A binder for this site on a protein-tyrosine-phosphatase faces a mixed chemical problem. Helices present aromatic and aliphatic side chains alongside charged ones, and the neighbouring loops are largely polar. Covering nonpolar surface is generally favourable, whereas taking water away from a polar group costs energy unless a new partner replaces it.

Target sequence: MLQLCKITDALLIGNARSACSDELIGREGVTLCVNVSKQQPFPSARVGTLRVPVYDDPNENLYKYFDRCADAVQDEAGRGGRTVVYCKNGRSRSATVCVAYLMKHRSLSLTDAFQEGGTVVQ

Starting minibinder, 94 residues: MSLREASLKLLDEAREKIMKRIAEKAGDDEEVKRKVEFHLNPLLFHLALKLREMIGEFKSIDDLVEFMRGKLKQDEQIADALIEKYRREKRRRQ

A model of the two together, with the target as the first chain:
């Protein structure tokens, strides 16, 4: 089933199959795609793009991208836009980037991040 | 103790060691401490998610402990590097 899960009014998370559905991207009003993968495509739709080229590996230096991604999500929300953050399966890489945003711009604690992250990967 | 129970305990221990290291090395510089913690907290969250996915791949608690020891060393190196990076950036602004 294709779906994008709501994190905030302006932030969605999903897998690559869902994020690459032009119909779903349009229906959800997505204006920015943050793609947390080396090989997954962007949708064909005319949206902003940001690639975080990392493998699905616990040793990837994902931390190097947290500020840029978190600020991109916040800036897009501030312009009235909507961002989807995705990786192949929508479970670890994309959830981690969403948590980084929530911690930086929504004052989420680590404890709350584990609770929010559990919801996101469901 | 099961692998899952051990992984949760090891994650808590790693988090405590990392946060203690950041506090000790950043000292009273709250700006640097906050910036470094911002990067390490989501990394610890990522590790928790990856361990949940990978738990069936470990052959024993000793195998898991060795993996976690390596990750802790790596995260300590990241924390140290970020502390130095943000101290340099702060000095440059002054």
């Amino acid at each position: 089933m294709l779906q994008l899960c709501k994190i905030t009014d302006a932030l969605l998370i999903g897998n690559a199959r869902s994020a690459c559905s032009d119909e779903l991207i349009g229906r959800e009003g997505v204006t920015l795609c943050v793609n947390v993968s080396k090989q997954q495509p962007f949708p064909s739709a005319r949206v902003g793009t940001l690639r975080v080229p990392v493998y699905d590996d616990p040793n990837e230096n994902l931390y190097k991208y947290f500020d840029r991604c978190a600020d991109a999500v916040q800036d897009e929300a501030g312009r009235g836009g909507r961002t989807v953050v995705y990786c192949k399966n929508g479970r670890s890489r994309s959830a981690t980037v969403c948590v980084a945003y929530l911690m930086k711009h929504r004052s989420l604690s680590l404890t709350d991040a584990f609770q929010e992250g559990g919801t996101v990967v469901q | 103790m099961s692998l899952r129970e051990a992984s949760l305990k090891l994650l808590d221990e790693a988090r405590e060691k990392i946060m203690k290291r950041i506090a000790e090395k950043a000292g009273d510089d709250e700006e640097v401490k906050r910036k470094v913690e911002f990067h390490l907290n989501p990394l610890l969250f990522h590790l928790a998610l990856k361990l949940r996915e990978m738990i069936g791949e470990f052959k024993s608690i000793d195998d898991l402990v060795e993996f976690m020891r390596g990750k802790l060393k790596q995260d300590e190196q990241i924390a140290d590097a970020l502390i130095e990076k943000y101290r340099r950036e702060k000095r440059r602004r002054q």

All structures and outcomes here come from computation, and none from an assay. Each candidate is made from, and compared with, the best design so far, called the reference.

## Candidate 1: K50D

Lys50, on binder helix 2, forms a salt bridge with target Asp56 and rests against Pro58. With K50D, predicted binding suffers greatly. No reliable complex emerges, probably because an attraction gives way to repulsion between two carboxylates.

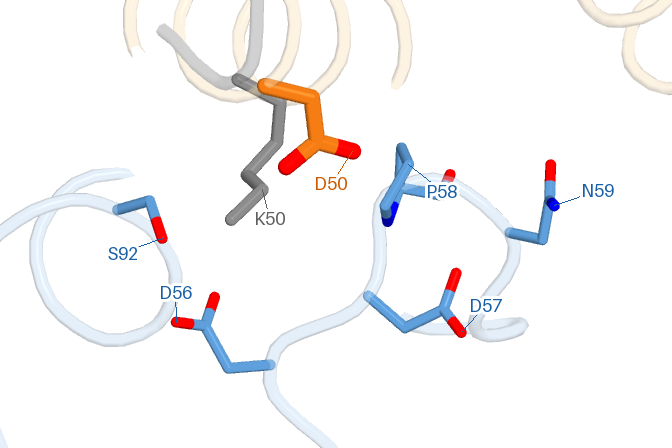
K50D laid onto the earlier pose, with the old side chain gray, the new one orange and target residues, including Asp56 and Pro58, blue. The close-ups each come from a single predicted structure, whose polar contacts are dashed; the description keeps to bonds found in a majority of the models.

## Candidate 2: M54I and L82H

Binder Met54 (helix 2) touches target Pro58, and binder Leu82 (helix 3) touches target Tyr63. Due to M54I and L82H, the modelled interaction is severely undermined. The binder cannot be placed with confidence; branching at 54 or polarity at 82 could be responsible.

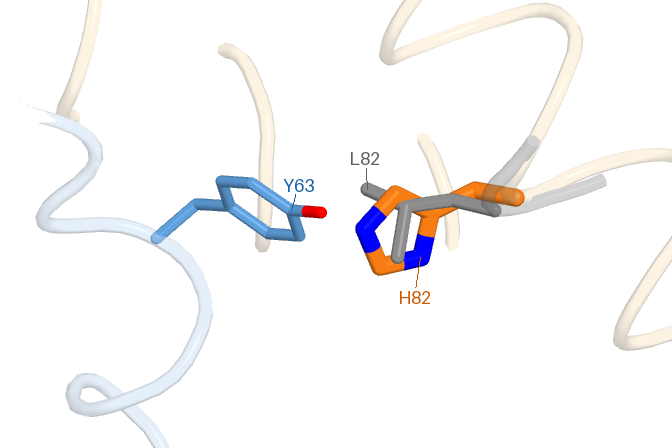
L82H beside target Tyr63.

## Candidate 3: E53S

Glu53, on binder helix 2, lies near the like charge of target Asp56. E53S is predicted to render the binder less potent than the reference. Ser53 makes no lasting contact, and binder Met54 leaves target Pro58. Serine's weaker helix preference may outweigh any relief from repulsion.

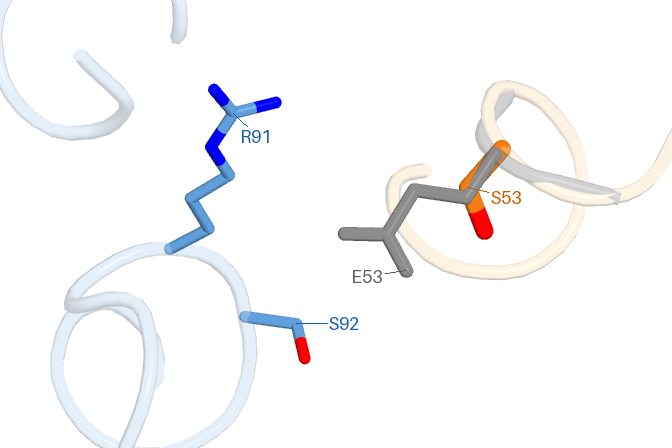
E53S with target Arg91 and Ser92.

## Candidate 4: F38Y and P42V

On binder helix 2, Phe38 touches target Phe66, Asp67, Ala100 and Lys104, while Pro42 touches target Phe66, Ala100 and Met103. The F38Y and P42V variant gains predicted affinity and becomes the reference.

Tyr38 hydrogen-bonds to the backbone of target Ala100 and lies against Met103 and Lys104, while Val42 covers target Phe66 and Ala100. Binder Tyr86 also gains a hydrogen bond to target Asp67. The added hydroxyl may help, as may removing a proline from a helix, but the effects cannot be separated.

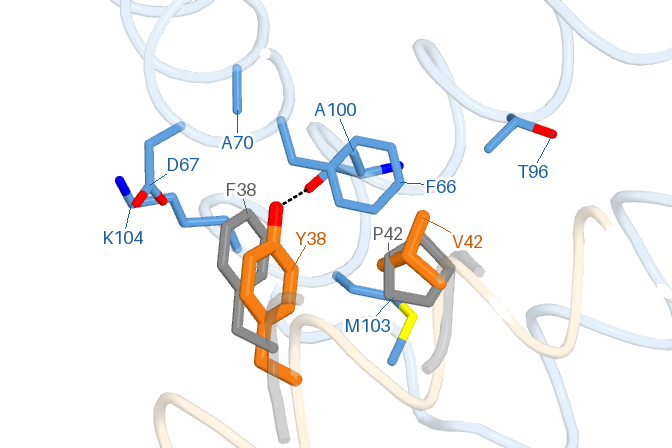
F38Y and P42V among target Phe66, Asp67, Ala100, Met103 and Lys104.

## Candidate 5: L43F and F45L

On binder helix 2, Leu43 meets target Tyr63 and Phe66, and Phe45 sits among target Thr96, Val99, Ala113, Phe114 and Gly117. With L43F and F45L, computed binding deteriorates sharply. No dependable pose results. A ring may crowd position 43, or leucine may underfill the space at 45.

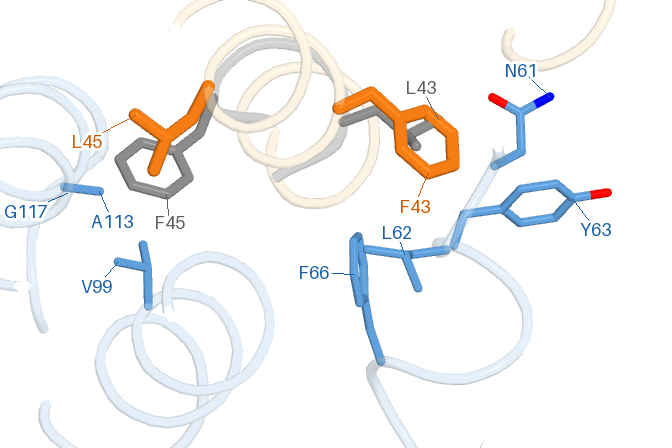
L43F and F45L with target Tyr63, Phe66, Val99 and Ala113.

## Candidate 6: L43M

Binder Leu43, against target Tyr63 and Phe66, now changes alone. Owing to L43M, the predicted interaction is reinforced, and this candidate becomes the reference. Met43 keeps both partners, and binder Tyr38 gains contact with target Phe66. A flexible, unbranched chain plausibly fits the two rings better.

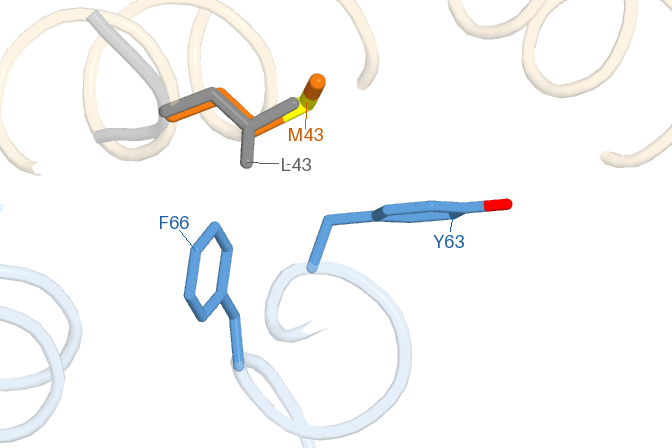
L43M beside target Tyr63 and Phe66.

## Candidate 7: H39Q and H46Q

On binder helix 2, His39 touches target Phe66 and hydrogen-bonds to Asp67, while His46 contacts target Leu62, Ser92 and Thr96. H39Q and H46Q are expected to make the binder less potent.

Gln39 preserves its contacts, whereas Gln46 trades target Ser92 for a hydrogen bond to the Glu60 backbone. Binder Tyr38 switches its hydrogen bond from target Ala100 to Asp67. The new bonds apparently fail to repay what is lost.

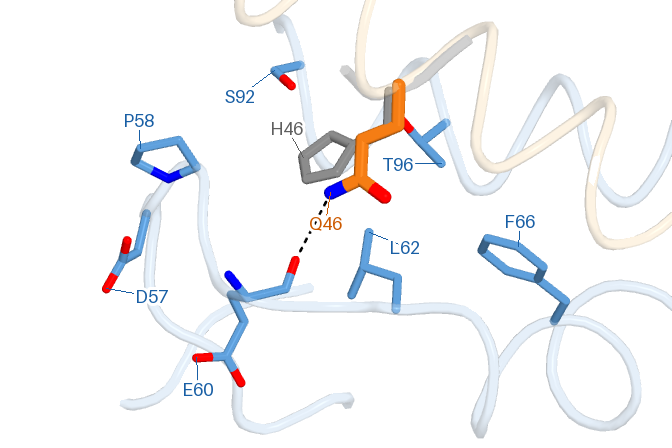
H46Q with target Glu60, Leu62, Ser92 and Thr96.

## Candidate 8: K50D

In the current reference, binder Lys50 still pairs with target Asp56 and touches Pro58. The K50D variant shows a large loss of predicted affinity. Asp50 hydrogen-bonds to target Ser92, but the salt bridge is gone, and binder Phe67 and Lys71 lose contacts with target Pro58 and Asn59, respectively. Repulsion from this acidic loop is the likely cause.

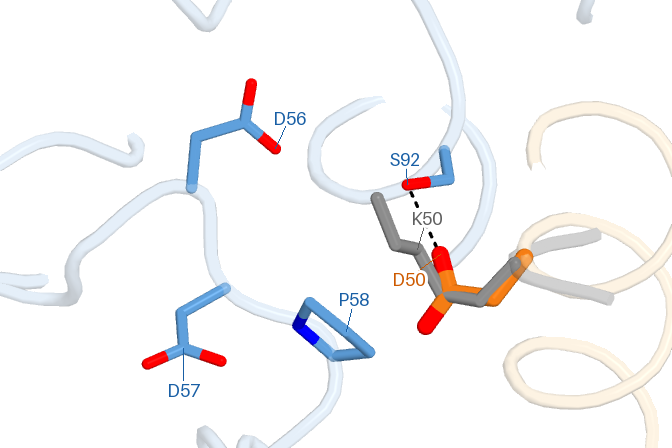
K50D with target Asp56, Asp57, Pro58 and Ser92.

## Candidate 9: V42T and Q74H

Binder Val42 covers target Phe66 and Ala100, while Gln74, on binder helix 3, grazes target Asn59. With V42T and Q74H, modelled binding suffers badly. Thr42 keeps the same neighbours and His74 brushes target Asn61, but binder His39 and Lys71 each lose a hydrogen bond. A hydroxyl in nonpolar surroundings may be costly, although Q74H could contribute.

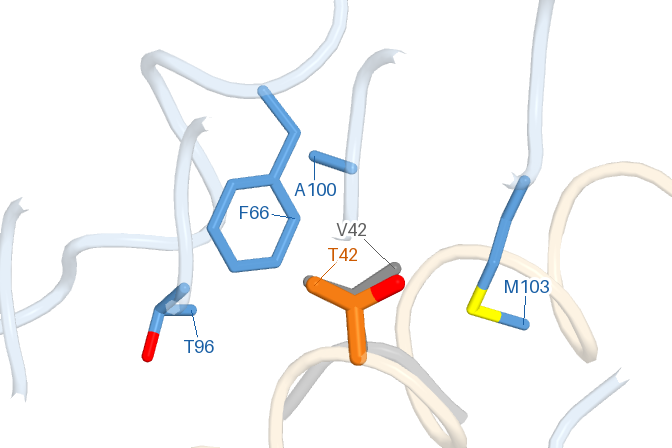
V42T with target Phe66 and Ala100.

## Candidate 10: R15K and R52K

Binder Arg15 (helix 1) leans on target Leu110, and binder Arg52 (helix 2) has no steady partner. After R15K and R52K, the predicted interaction is essentially undisturbed, and the reference stays. Lys15 still reaches the leucine and Lys52 remains free. Both keep a long, positive side chain, which presumably suffices.

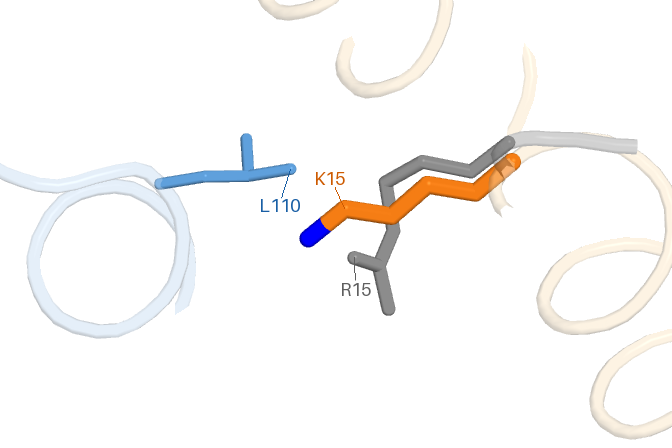
R15K beside target Leu110.

## Candidate 11: I78P

Ile78, on binder helix 3, lies against target Tyr63. I78P is predicted to leave the binder far less potent. Pro78 retains that contact, but binder Arg15, His39 and Lys71 each lose one. Proline lacks a backbone amide hydrogen and probably distorts the helix.

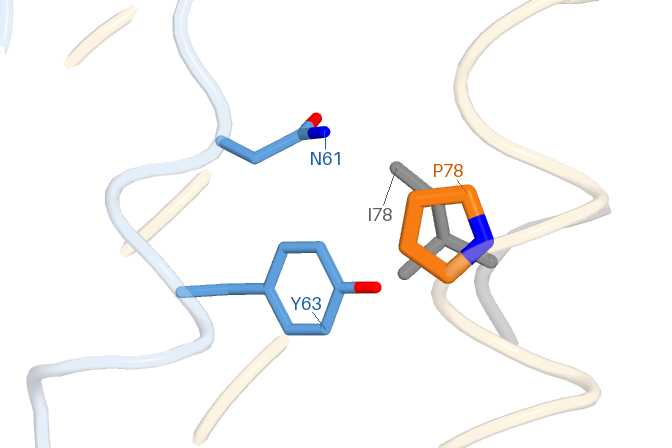
I78P with target Asn61 and Tyr63.

## Candidate 12: L49M and Y86R

Binder Leu49 (helix 2) touches target Ser92 and Val121, and binder Tyr86 (helix 3) hydrogen-bonds to target Asp67. The L49M and Y86R variant loses predicted affinity.

Met49 keeps both neighbours, and binder Glu53 gains hydrogen bonds to target Ser92. However, Arg86 only skims target Asp67, which also loses its bond to binder His39. Depriving that carboxylate of two partners may explain the result, though neither replacement is tested alone.

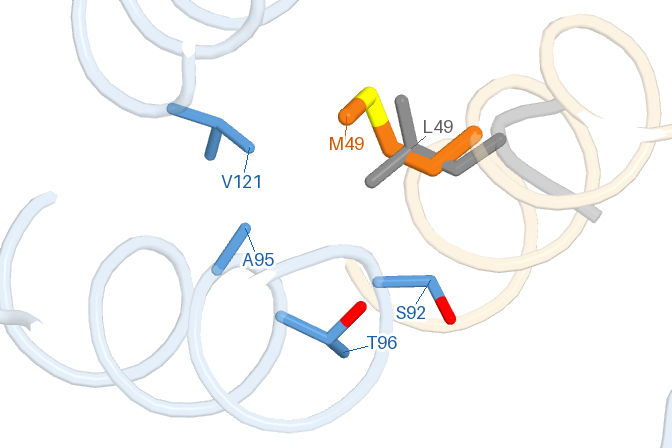
L49M with target Ser92 and Val121.

## Candidate 13: L8K

Leu8, on binder helix 1, has no persistent target contact. With L8K, computed binding is about the same, and the replacement is not kept. Lys8 also finds no partner, probably being too far from the target.

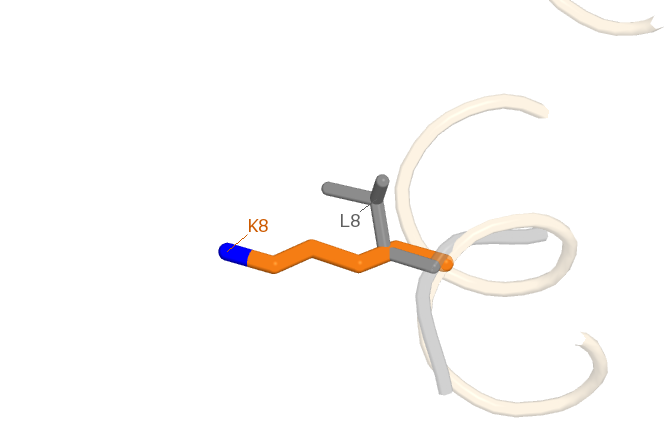
L8K, with no target residue near enough to draw.

## Candidate 14: K50Y

Binder Lys50, the partner of target Asp56 and Pro58, becomes aromatic. Due to K50Y, the modelled interaction is weakened. Tyr50 still touches the proline, and binder His46 gains hydrogen bonds to target Asp56 and Ser92. The salt bridge is lost without adding a negative charge, which may explain why tyrosine costs less than aspartate.

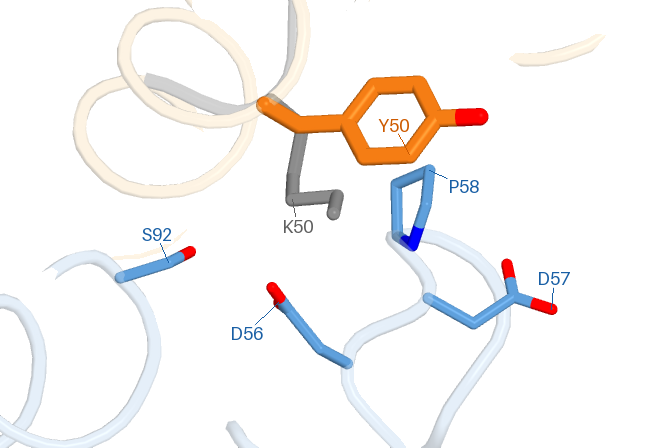
K50Y with target Asp56, Pro58 and Ser92.

## Candidate 15: L49N and K50N

Binder Leu49 contacts target Ser92 and Val121, next to the salt bridge from binder Lys50 to target Asp56. L49N and K50N are expected to render the binder much less potent. Asn49 makes only glancing contacts, while Asn50 touches target Pro58 and hydrogen-bonds to Ser92. Lost packing and lost charge may both matter.

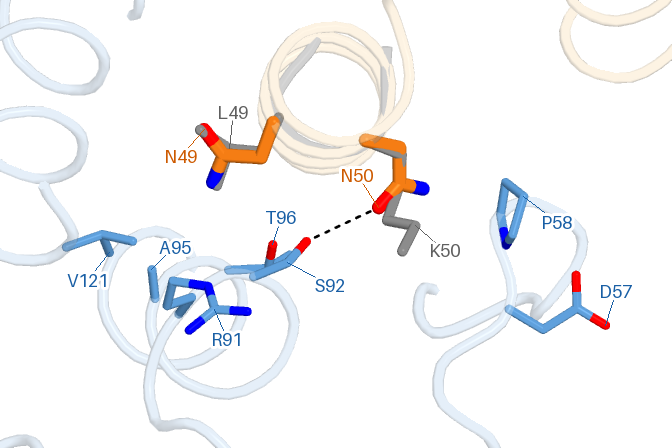
L49N and K50N with target Pro58, Arg91, Ser92 and Val121.

## Candidate 16: N41F

Asn41, on binder helix 2, rests against target Met103 and Leu110. The N41F variant shows a steep fall in predicted affinity. Phe41 meets target Met103 and Leu108, and neither it nor binder Arg15 holds target Leu110. The ring may be too bulky, despite its nonpolar neighbours.

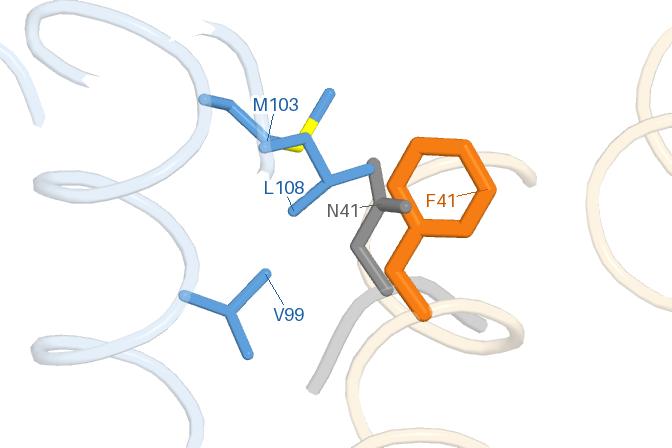
N41F with target Val99, Met103 and Leu108, the old binder laid onto the new pose.

## Candidate 17: R52S

Binder Arg52 makes no steady contact with the target. With R52S, predicted binding is practically unaffected, and the reference is retained. Ser52 is equally unengaged, suggesting that this position contributes little to the interface.

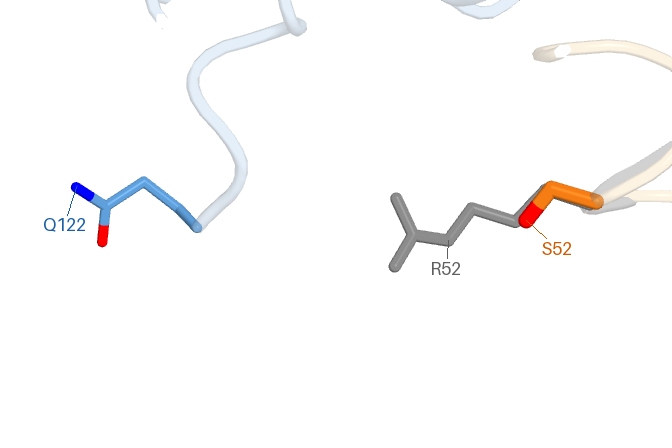
R52S with target Gln122.

## Candidate 18: H46F and E53Q

Binder His46 contacts target Leu62, Ser92 and Thr96. Binder Glu53, though near target Asp56, forms a salt bridge with target Arg91 in this reference. Due to H46F and E53Q, the computed interaction is heavily undermined. No trustworthy pose remains. Phenylalanine may suit the nearby hydroxyls poorly, and glutamine cannot form the salt bridge.

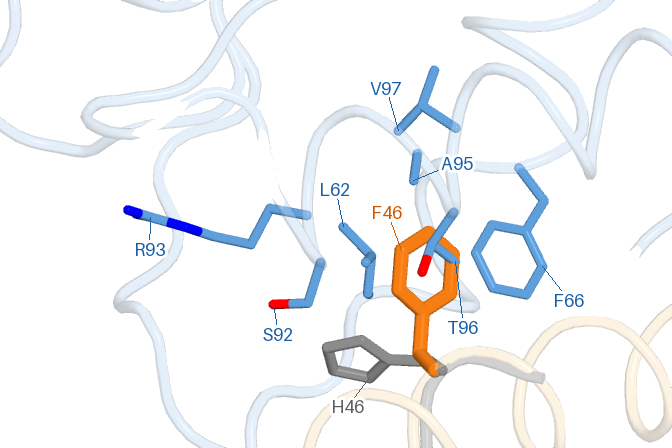
H46F laid onto the earlier pose, with target Leu62, Ser92 and Thr96.

## What the target asks of a binder

The best design is candidate 6, which carries F38Y, P42V and L43M and is predicted to bind far better than the start.

Final sequence: MSLREASLKLLDEAREKIMKRIAEKAGDDEEVKRKVEYHLNVMLFHLALKLREMIGEFKSIDDLVEFMRGKLKQDEQIADALIEKYRREKRRRQ

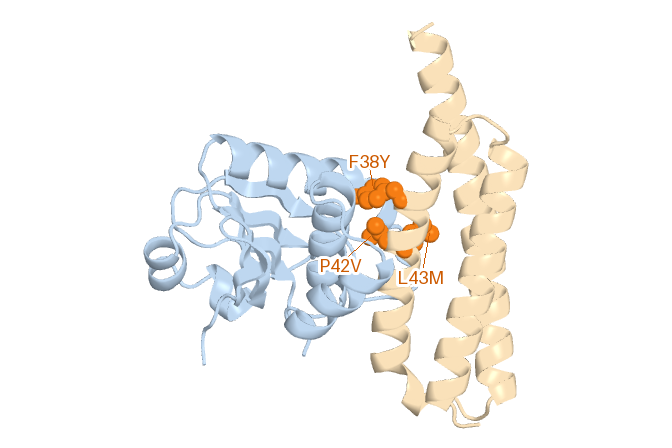
The final complex, with the target pale blue, the binder pale orange and the side chains changed by F38Y, P42V and L43M as orange spheres.

Binder helix 2 carries most of the interface. The predictions favor well-fitted nonpolar side chains along it: Val42 and Met43 against target Phe66, Phe45 against target Val99 and Phe114, and Leu49 against target Val121.

Around these, they favor hydrogen-bond donors, with binder Tyr38 reaching the target Ala100 backbone and binder His39 and Tyr86 reaching target Asp67. They also favor a positive charge at binder position 50, facing target Asp56, and keeping binder His46 and Glu53. The evidence is most direct at positions 41, 43, 50, 53 and 78, which are changed singly.

Binder positions 8, 15 and 52 tolerate the replacements tried. The predictions argue against an acidic or neutral residue at 50, a bulky ring at 41, proline at 78 and, less certainly, polar side chains at 42 and 49.